# Single-residue swaps in an antibody Fv against a bacterial cold-shock protein

Target, a bacterial cold-shock protein: MSKGTVKWFNNQKGYGFICDEEGNDLFVHYSGIVSEMEYKTLKEGAEVEYEVSEGDKGPQAVNVKAV

Starting Fv, numbered sequentially along each chain: VH: QVQLKESGPGLVAPSQSLSITCTVSGFSLTDAYIHWVRQPPGKGLEWLGIIDIEGGKKYDSALMSRLSISKDNSKSQVFLKMNSLQSTDTAMYYCASEQAEGGKVHVYWGQGTLVTVSA VL: DVLMTQTPLSLPVSLGDQASISCRSSQILQDSNGNIYLEWYLQKPGQSPKLLIYKVSTRASGVPDRFSGSGSGTDFTLKISGVEAEDLGVYYCFQMIQGSGTFGGGTQLEIK

Structure prediction before any mutation:
């Protein structure tokens, strides 16, 4: 739905940021990554599609998948 | 404003258990990672463990058999339990919140609570 | 476990000098994405620690640009250009490459 690029993702803690098309940083937690395979992680610089969900401290990316 | 406050027993006898409560305000525990760190008097920092936004936990490998971290999101409280205390567990105990916002990482610390293990 | 060795243990400097603090790890601190998650903390006397630098070289909010971090592999450095009196305290490096954290032993910055 929305598109962005992975800014960075900490594999050990399971969170990171996606840079949206406007240059804003959007939080992503591993639980919001769509992967039926072994690893819920994102590679820095990867292109992703995602949905925005409203959290307590603002929007975050959910249903994140690599494109 | 983000605040964390540790509350512990002060003085504890050897072989007993330690329970410390970290009460937070100004943020939700569903949006933060909470670390536990201790500092023996006059010594360096020692990391004890972490609880993530969904309740996943990791512990220092040397202490993991004696440690338990849990939280109650609705009460804004995080709990540290340590069993089988010895004098070497005397330390200032801190909780620290790791929060990610706006592409940046923030770490907020409590003031600490001193726990003394003495007969 | 990952051991973190800091040198020196004590670092006396004059105001305005450059200070350099070394941190070495017992293993490479790079994750599978190539990122290195090495942090620096300052604990001023009588205070809780404060984050200075994360991801090796990214300054935390409010940290002056006289603080800079660098390094790769197992060798990391914190530099303070133009040391000020408010920089007094103990500096710690910290790592979490395998999900469990380790602090270095600390470096006491002493201002003459």
């Amino acid at each position: 739905m929305s598109k962005g690029t992975v800014k960075w993702f900490n594999n050990q803690k399971g969170y990171g940021f996606i840079c949206d098309e406007e240059g804003n940083d959007l939080f992503v937690h591993y639980s919001g990554i769509v992967s039926e395979m072994e690893y819920k992680t994102l590679k820095e610089g990867a292109e992703v599609e995602y949905e925005v969900s409203e959290g307590d401290k603002g929007p975050q990316a959910v249903n994140v998948k690599a494109v | 404003q983000v605040q964390l406050k540790e509350s512990g027993p002060g003085l504890v006898a050897p072989s007993q258990s330690l329970s410390i409560t970290c009460t937070v305000s100004g943020f939700s525990l569903t949006d933060a990672y909470i670390h536990w760190v201790r500092q023996p008097p006059g010594k360096g920092l020692e990391w004890l463990g972490i609880i993530d936004i969904e309740g996943g936990k990791k512990y220092d490998s040397a202490l993991m058999s004696r440690l338990s971290i849990s939280k109650d999101n609705s009460k804004s409280q995080v709990f540290l339990k340590m069993n089988s205390l010895q004098s070497t567990d005397t330390a200032m105990y801190y909780c620290a919140s790791e929060q990610a916002e706006g592409g940046k990482v923030h770490v907020y610390w409590g003031q600490g609570t001193l726990v003394t293990v003495s007969a | 476990d990952v051991l973190m060795t800091q040198t020196p243990l004590s670092l006396p400097v004059s105001l305005g000098d450059q200070a350099s603090i070394s941190c070495r790890s017992s293993q490479i601190l790079q994750d599978s994405n190539g990122n290195i998650y090495l942090e620096w903390y300052l604990q001023k006397p009588g205070q809780s620690p404060k984050l200075l630098i994360y991801k090796v070289s990214t300054r935390a909010s409010g940290v002056p640009d006289r603080f800079s971090g660098s390094g790769s592999g197992t060798d990391f450095t914190l530099k303070i250009s133009g040391v000020e009196a408010e920089d007094l305290g103990v500096y710690y490096c910290f790592q979490m490459i395998q999900g469990s954290g380790t602090f270095g032993g600390g470096t006491q910055l002493e201002i003459k």

All structures and binding outcomes reported here came from computational prediction, and none was measured.

Mutant 1. Heavy D31S was a predicted improvement on the starting design. In CDR-H1, heavy Asp31 had packed against target Lys57, and serine kept that contact. The contacts therefore did not explain the gain, although removing a negative charge near target Asp56 may have helped. This mutant became the parent sequence.

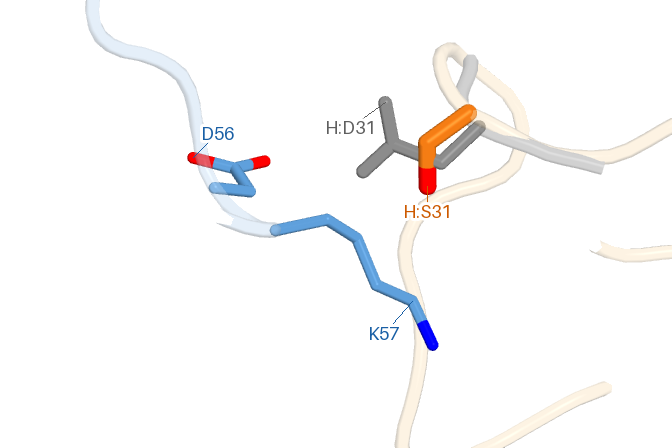
Heavy D31S near target Asp56 and Lys57, with the old side chain in gray, the new one in orange and target residues in blue. These views use one predicted model apiece and draw its polar contacts as dashes; the text goes by what most predictions agree on, which may be fewer bonds.

Mutant 2. Predicted binding after heavy Y33F was about the same as for the parent sequence. In CDR-H1, heavy Tyr33 had hydrogen-bonded to target His29 and the Lys13 backbone while packing against Lys13 and Tyr15. Phenylalanine, lacking the hydroxyl, lost both bonds and rested against target Tyr15 and His29. Heavy Thr30 gained a hydrogen bond to target Asp56. The losses and gains appeared to balance, and the swap was not kept.

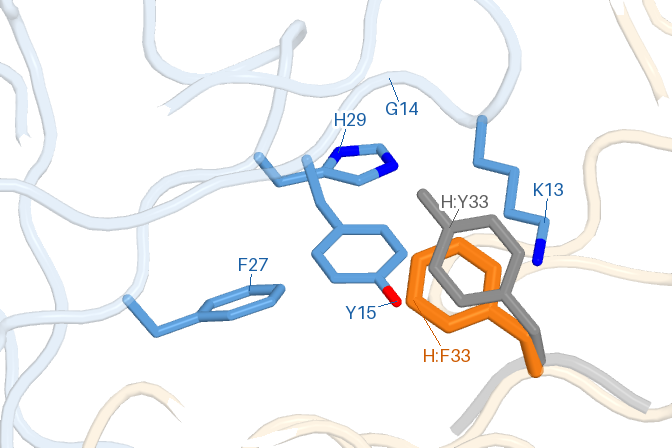
Heavy Y33F with target Lys13, Gly14, Tyr15, Phe27 and His29.

Mutant 3. Modelled binding to the target was impaired under heavy D52S. Heavy Asp52, in CDR-H2, had only grazed target His29 and Tyr30, and serine made no lasting contact. Three interactions disappeared elsewhere: the hydrogen bonds from heavy Tyr33 to target His29 and from heavy Glu54 to target Ser31, and the salt bridge from light Glu39 to target Lys13. The aspartate may thus have helped to position other contact residues, and it was retained.

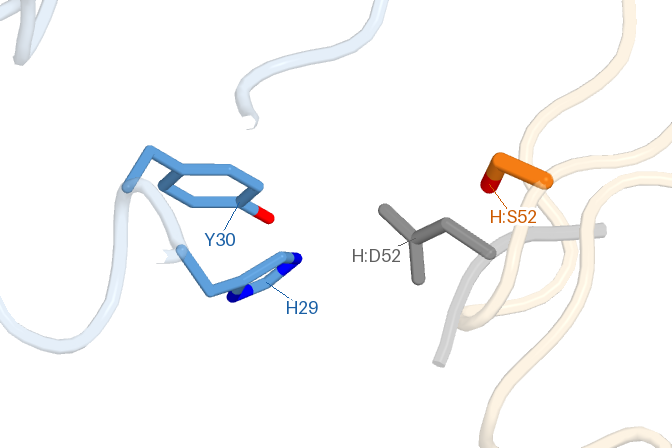
Heavy D52S beside target His29 and Tyr30.

Mutant 4. The heavy Q99H variant was predicted to be about as good a binder as the parent sequence. Neither glutamine nor histidine at this CDR-H3 position engaged the target consistently, which probably explains the tolerance. New hydrogen bonds from heavy Thr30 to target Asp56 and from the heavy Ala100 backbone to target Lys57 brought no clear benefit. The parent sequence stood.

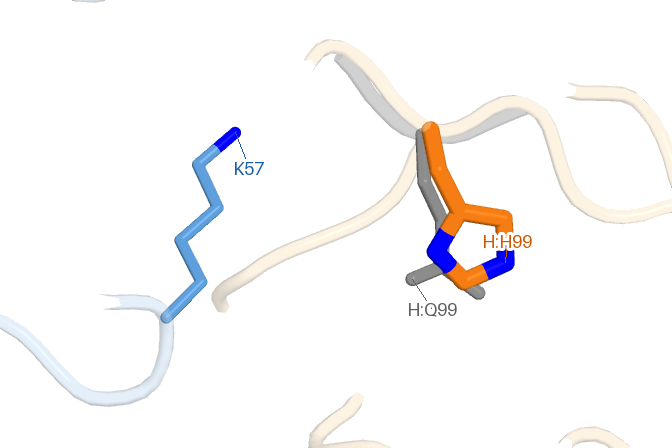
Heavy Q99H shown with target Lys57.

Mutant 5. For light K55G, the prediction was weakened binding relative to the parent sequence. Light Lys55, in CDR-L2, had lain against target Trp8, an arrangement suited to a long aliphatic chain with a positive tip. With glycine, the complex could not be modelled with confidence, so no new contacts could be assigned. Loss of cover for the tryptophan ring was a plausible cause, and lysine was kept.

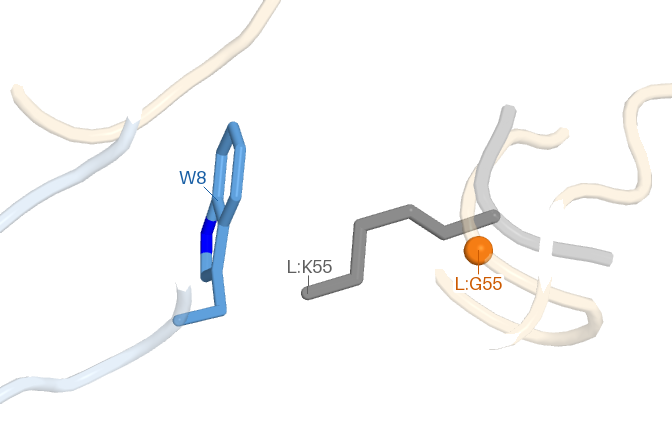
Light K55G next to target Trp8.

Mutant 6. Heavy S31A gave essentially no predicted change from the parent sequence. Heavy Ser31 had packed against target Lys57, whereas alanine only brushed it. The serine hydroxyl thus seemed dispensable, suggesting that the earlier gain at this position came from replacing aspartate with a small, uncharged residue. Serine stayed.

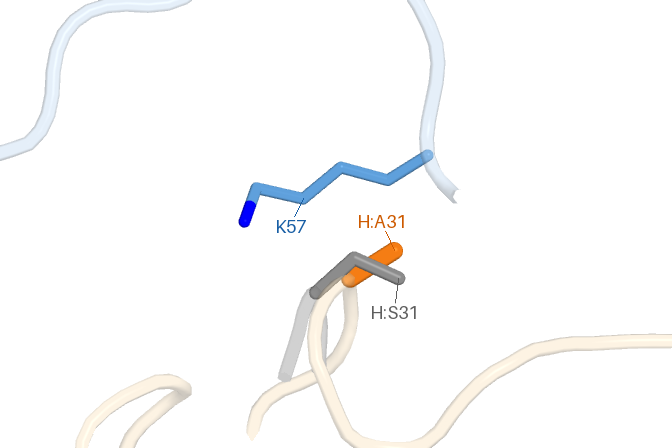
Heavy S31A next to target Lys57.

Mutant 7. Binding after heavy G103Q was computed to be weaker than that of the parent sequence. Heavy Gly103, in CDR-H3, had made marginal contact with target Trp8, Phe17 and Asp25. The glutamine mutant yielded no reliable binding arrangement. A side chain may have crowded these strand residues, or the loop may have needed the backbone freedom of glycine. The swap was discarded.

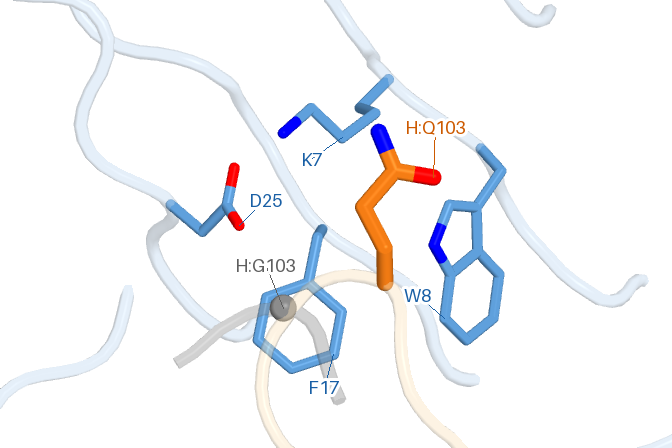
Heavy G103Q with target Lys7, Trp8, Phe17 and Asp25.

Mutant 8. Predicted binding to the target improved under light Y37F. In CDR-L1, light Tyr37 had hydrogen-bonded to the backbone of target Phe9 and packed against Asn10. Phenylalanine gave up the bond but packed against target Trp8, Phe9 and Asn10, suggesting that this aromatic patch favored broader ring contact over a hydroxyl. Heavy Lys58 also gained a hydrogen bond to target Gln12. The bond from heavy Thr30 to target Asp56 appeared again, though it had previously come without benefit. This mutant became the parent sequence.

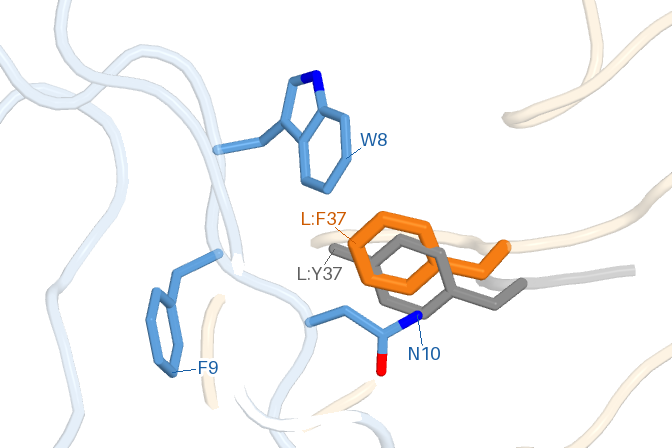
Light Y37F against target Trp8, Phe9 and Asn10.

Mutant 9. The light M96S variant was predicted to be a far worse binder than the parent sequence. Both methionine and serine at this CDR-L3 position made only slight contact with target Gln12 and Lys13, and the backbone hydrogen bond from light Gly99 to target Gln12 was lost. These changes hardly accounted for so large a drop. The longer, hydrophobic methionine may have supported the loop or the pairing of the heavy and light chains, and it was retained.

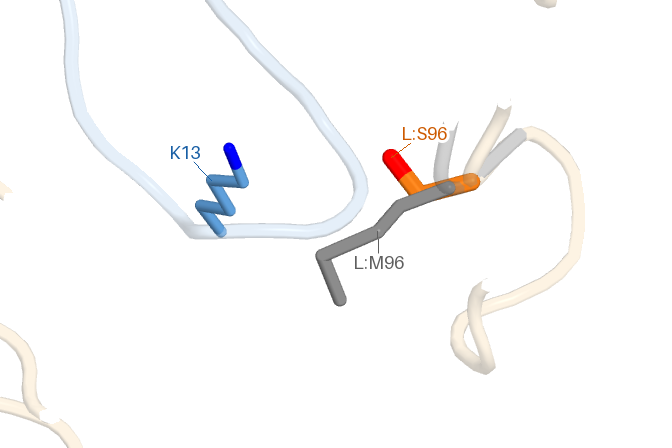
Light M96S near target Lys13.

Mutant 10. For light G99D, predicted binding was about unchanged relative to the parent sequence. The backbone of light Gly99, in CDR-L3, had hydrogen-bonded to target Gln12, which aspartate merely grazed. The bond from heavy Lys58 to the same glutamine also disappeared. Neither bond therefore seemed essential, but the swap offered no advantage and was dropped.

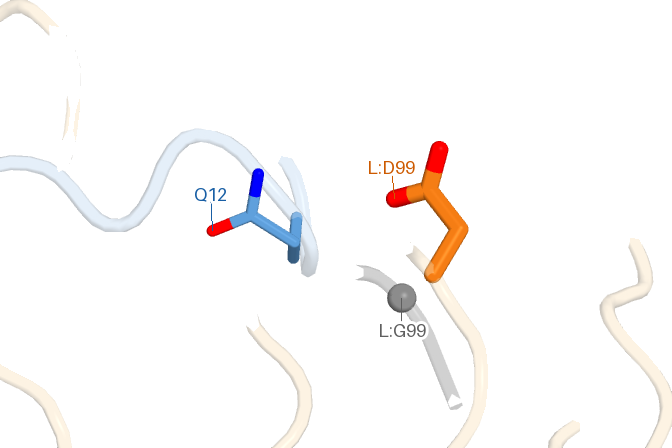
Light G99D beside target Gln12.

Mutant 11. Heavy G103N was a predicted regression from the parent sequence. Heavy Gly103 had lightly touched target Lys7, Phe17 and Asp25, and asparagine packed against Asp25. Heavy Val105 replaced heavy Ala100 against target Tyr15, and light Asn33 lost its hydrogen bond to target Asn11. The added side chain appeared to shift CDR-H3, consistent with the poor result for glutamine. Glycine was again kept.

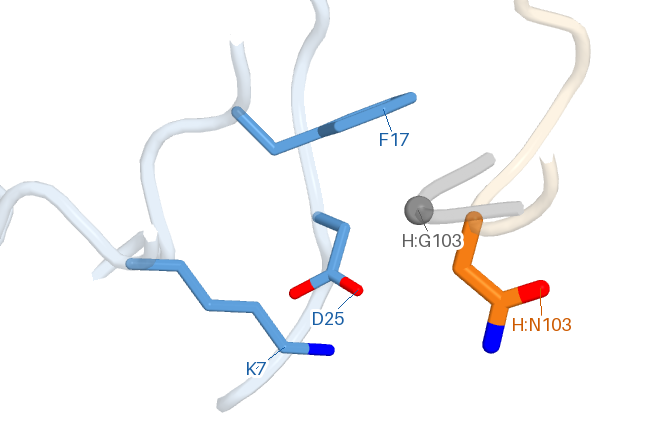
Heavy G103N with target Lys7, Phe17 and Asp25.

Mutant 12. After heavy Y33F, now made alongside light Phe37, predicted binding was stronger than that of the parent sequence. Here heavy Tyr33 had bonded to the target Lys13 backbone and packed against Lys13 and Tyr15, but had no bond to His29 to lose. Phenylalanine packed against target Tyr15, Phe27 and His29. In addition, heavy Asp52 gained a hydrogen bond to target His29, and light Met96 packed against target Lys13. A smaller polar loss and wider aromatic contact may explain why a swap that was neutral in mutant 2 helped in this background. This mutant became the parent sequence.

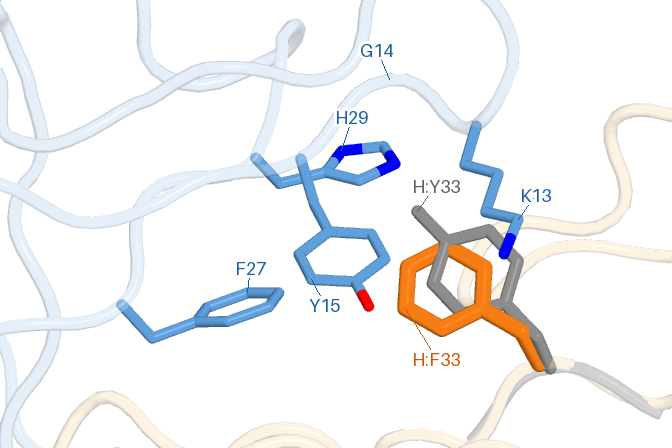
Heavy Y33F with target Lys13, Gly14, Tyr15, Phe27 and His29.

Mutant 13. Modelled binding to the target was largely preserved under light I97L. Isoleucine and leucine at this CDR-L3 position both hydrogen-bonded to target Gln12 through the backbone, so the branching of the side chain probably mattered little. The parent sequence was unchanged.

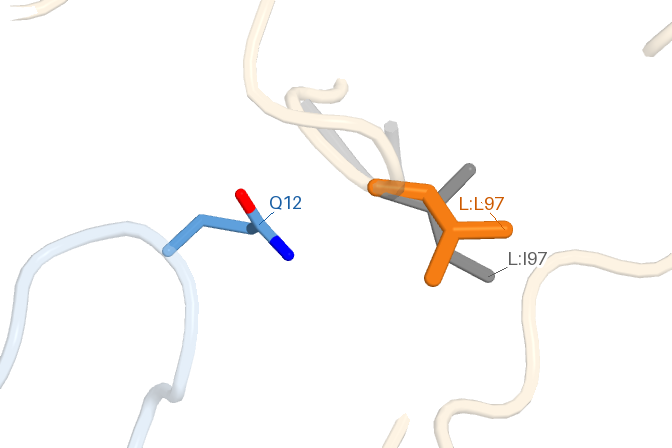
Light I97L beside target Gln12.

Mutant 14. The light G99D variant, rebuilt on the current parent sequence, was predicted to bind about as well as that sequence. Once more, the backbone hydrogen bond from light Gly99 to target Gln12 gave way to a glancing contact. The position thus tolerated aspartate in two backgrounds, and glycine remained.

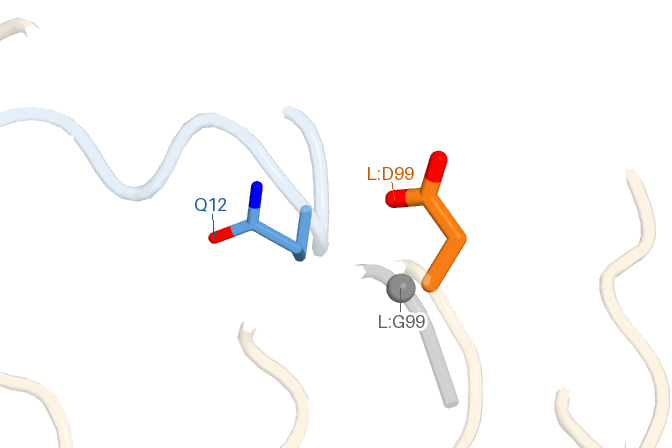
Light G99D shown with target Gln12.

Mutant 15. For light N35G, the prediction was improved binding relative to the parent sequence. Light Asn35, in CDR-L1, had skimmed target Trp8, Phe9 and Glu44, and glycine skimmed only Glu44. The gains came at nearby light Asn33, which hydrogen-bonded to the target Phe9 backbone, packed against Leu42 and formed a backbone-to-backbone hydrogen bond with Glu44. Glycine probably let the loop settle closer to the target. The swap was carried forward.

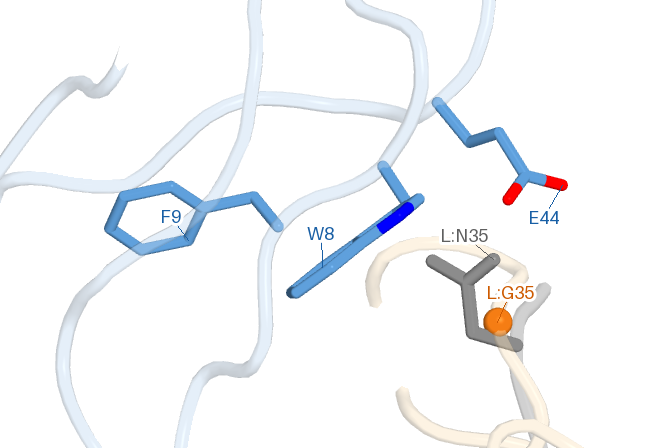
Light N35G with target Trp8, Phe9 and Glu44.

The best design overall was mutant 15, carrying heavy D31S + heavy Y33F + light N35G + light Y37F. It was predicted to bind far better than the starting design, and its interface was modelled with confidence.

Final sequence: VH: QVQLKESGPGLVAPSQSLSITCTVSGFSLTSAFIHWVRQPPGKGLEWLGIIDIEGGKKYDSALMSRLSISKDNSKSQVFLKMNSLQSTDTAMYYCASEQAEGGKVHVYWGQGTLVTVSA VL: DVLMTQTPLSLPVSLGDQASISCRSSQILQDSNGGIFLEWYLQKPGQSPKLLIYKVSTRASGVPDRFSGSGSGTDFTLKISGVEAEDLGVYYCFQMIQGSGTFGGGTQLEIK

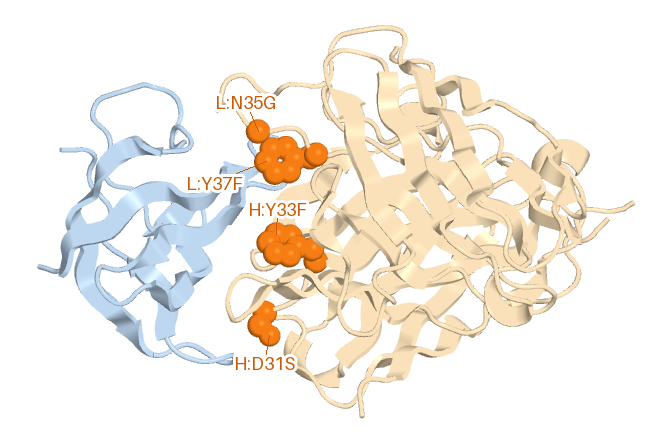
The whole final complex, with the target in pale blue, the binder in pale orange and the side chains that differ from the start as orange spheres.

Overall, the predictions favored nonpolar cover for the aromatic residues on the target's strands. Target Tyr15, Phe27 and His29 were met by heavy Phe33, supported by heavy Ile53 and Ala100. Target Trp8 was covered by light Phe37, light Lys55 and heavy Val105. Phenylalanine was preferred to tyrosine at light 37, and at heavy 33 once light Phe37 was present.

Polar contacts surrounded this core. Heavy Glu98 and light Glu39 formed salt bridges with target Lys13, light Lys55 paired with target Glu44, and heavy Glu54 hydrogen-bonded to target Ser31. Light Asn33 engaged the target loop from Thr41 to Glu44. Of these binder positions, only light 55 was varied, so the importance of the others was inferred from structure alone.

The predictions also favored a small, uncharged residue at heavy 31 and glycine at light 35 and heavy 103. They argued against an amide side chain at heavy 103, removal of the light Lys55 side chain, and serine in place of heavy Asp52 or, especially, light Met96, even though those last two residues had touched the target only lightly when swapped.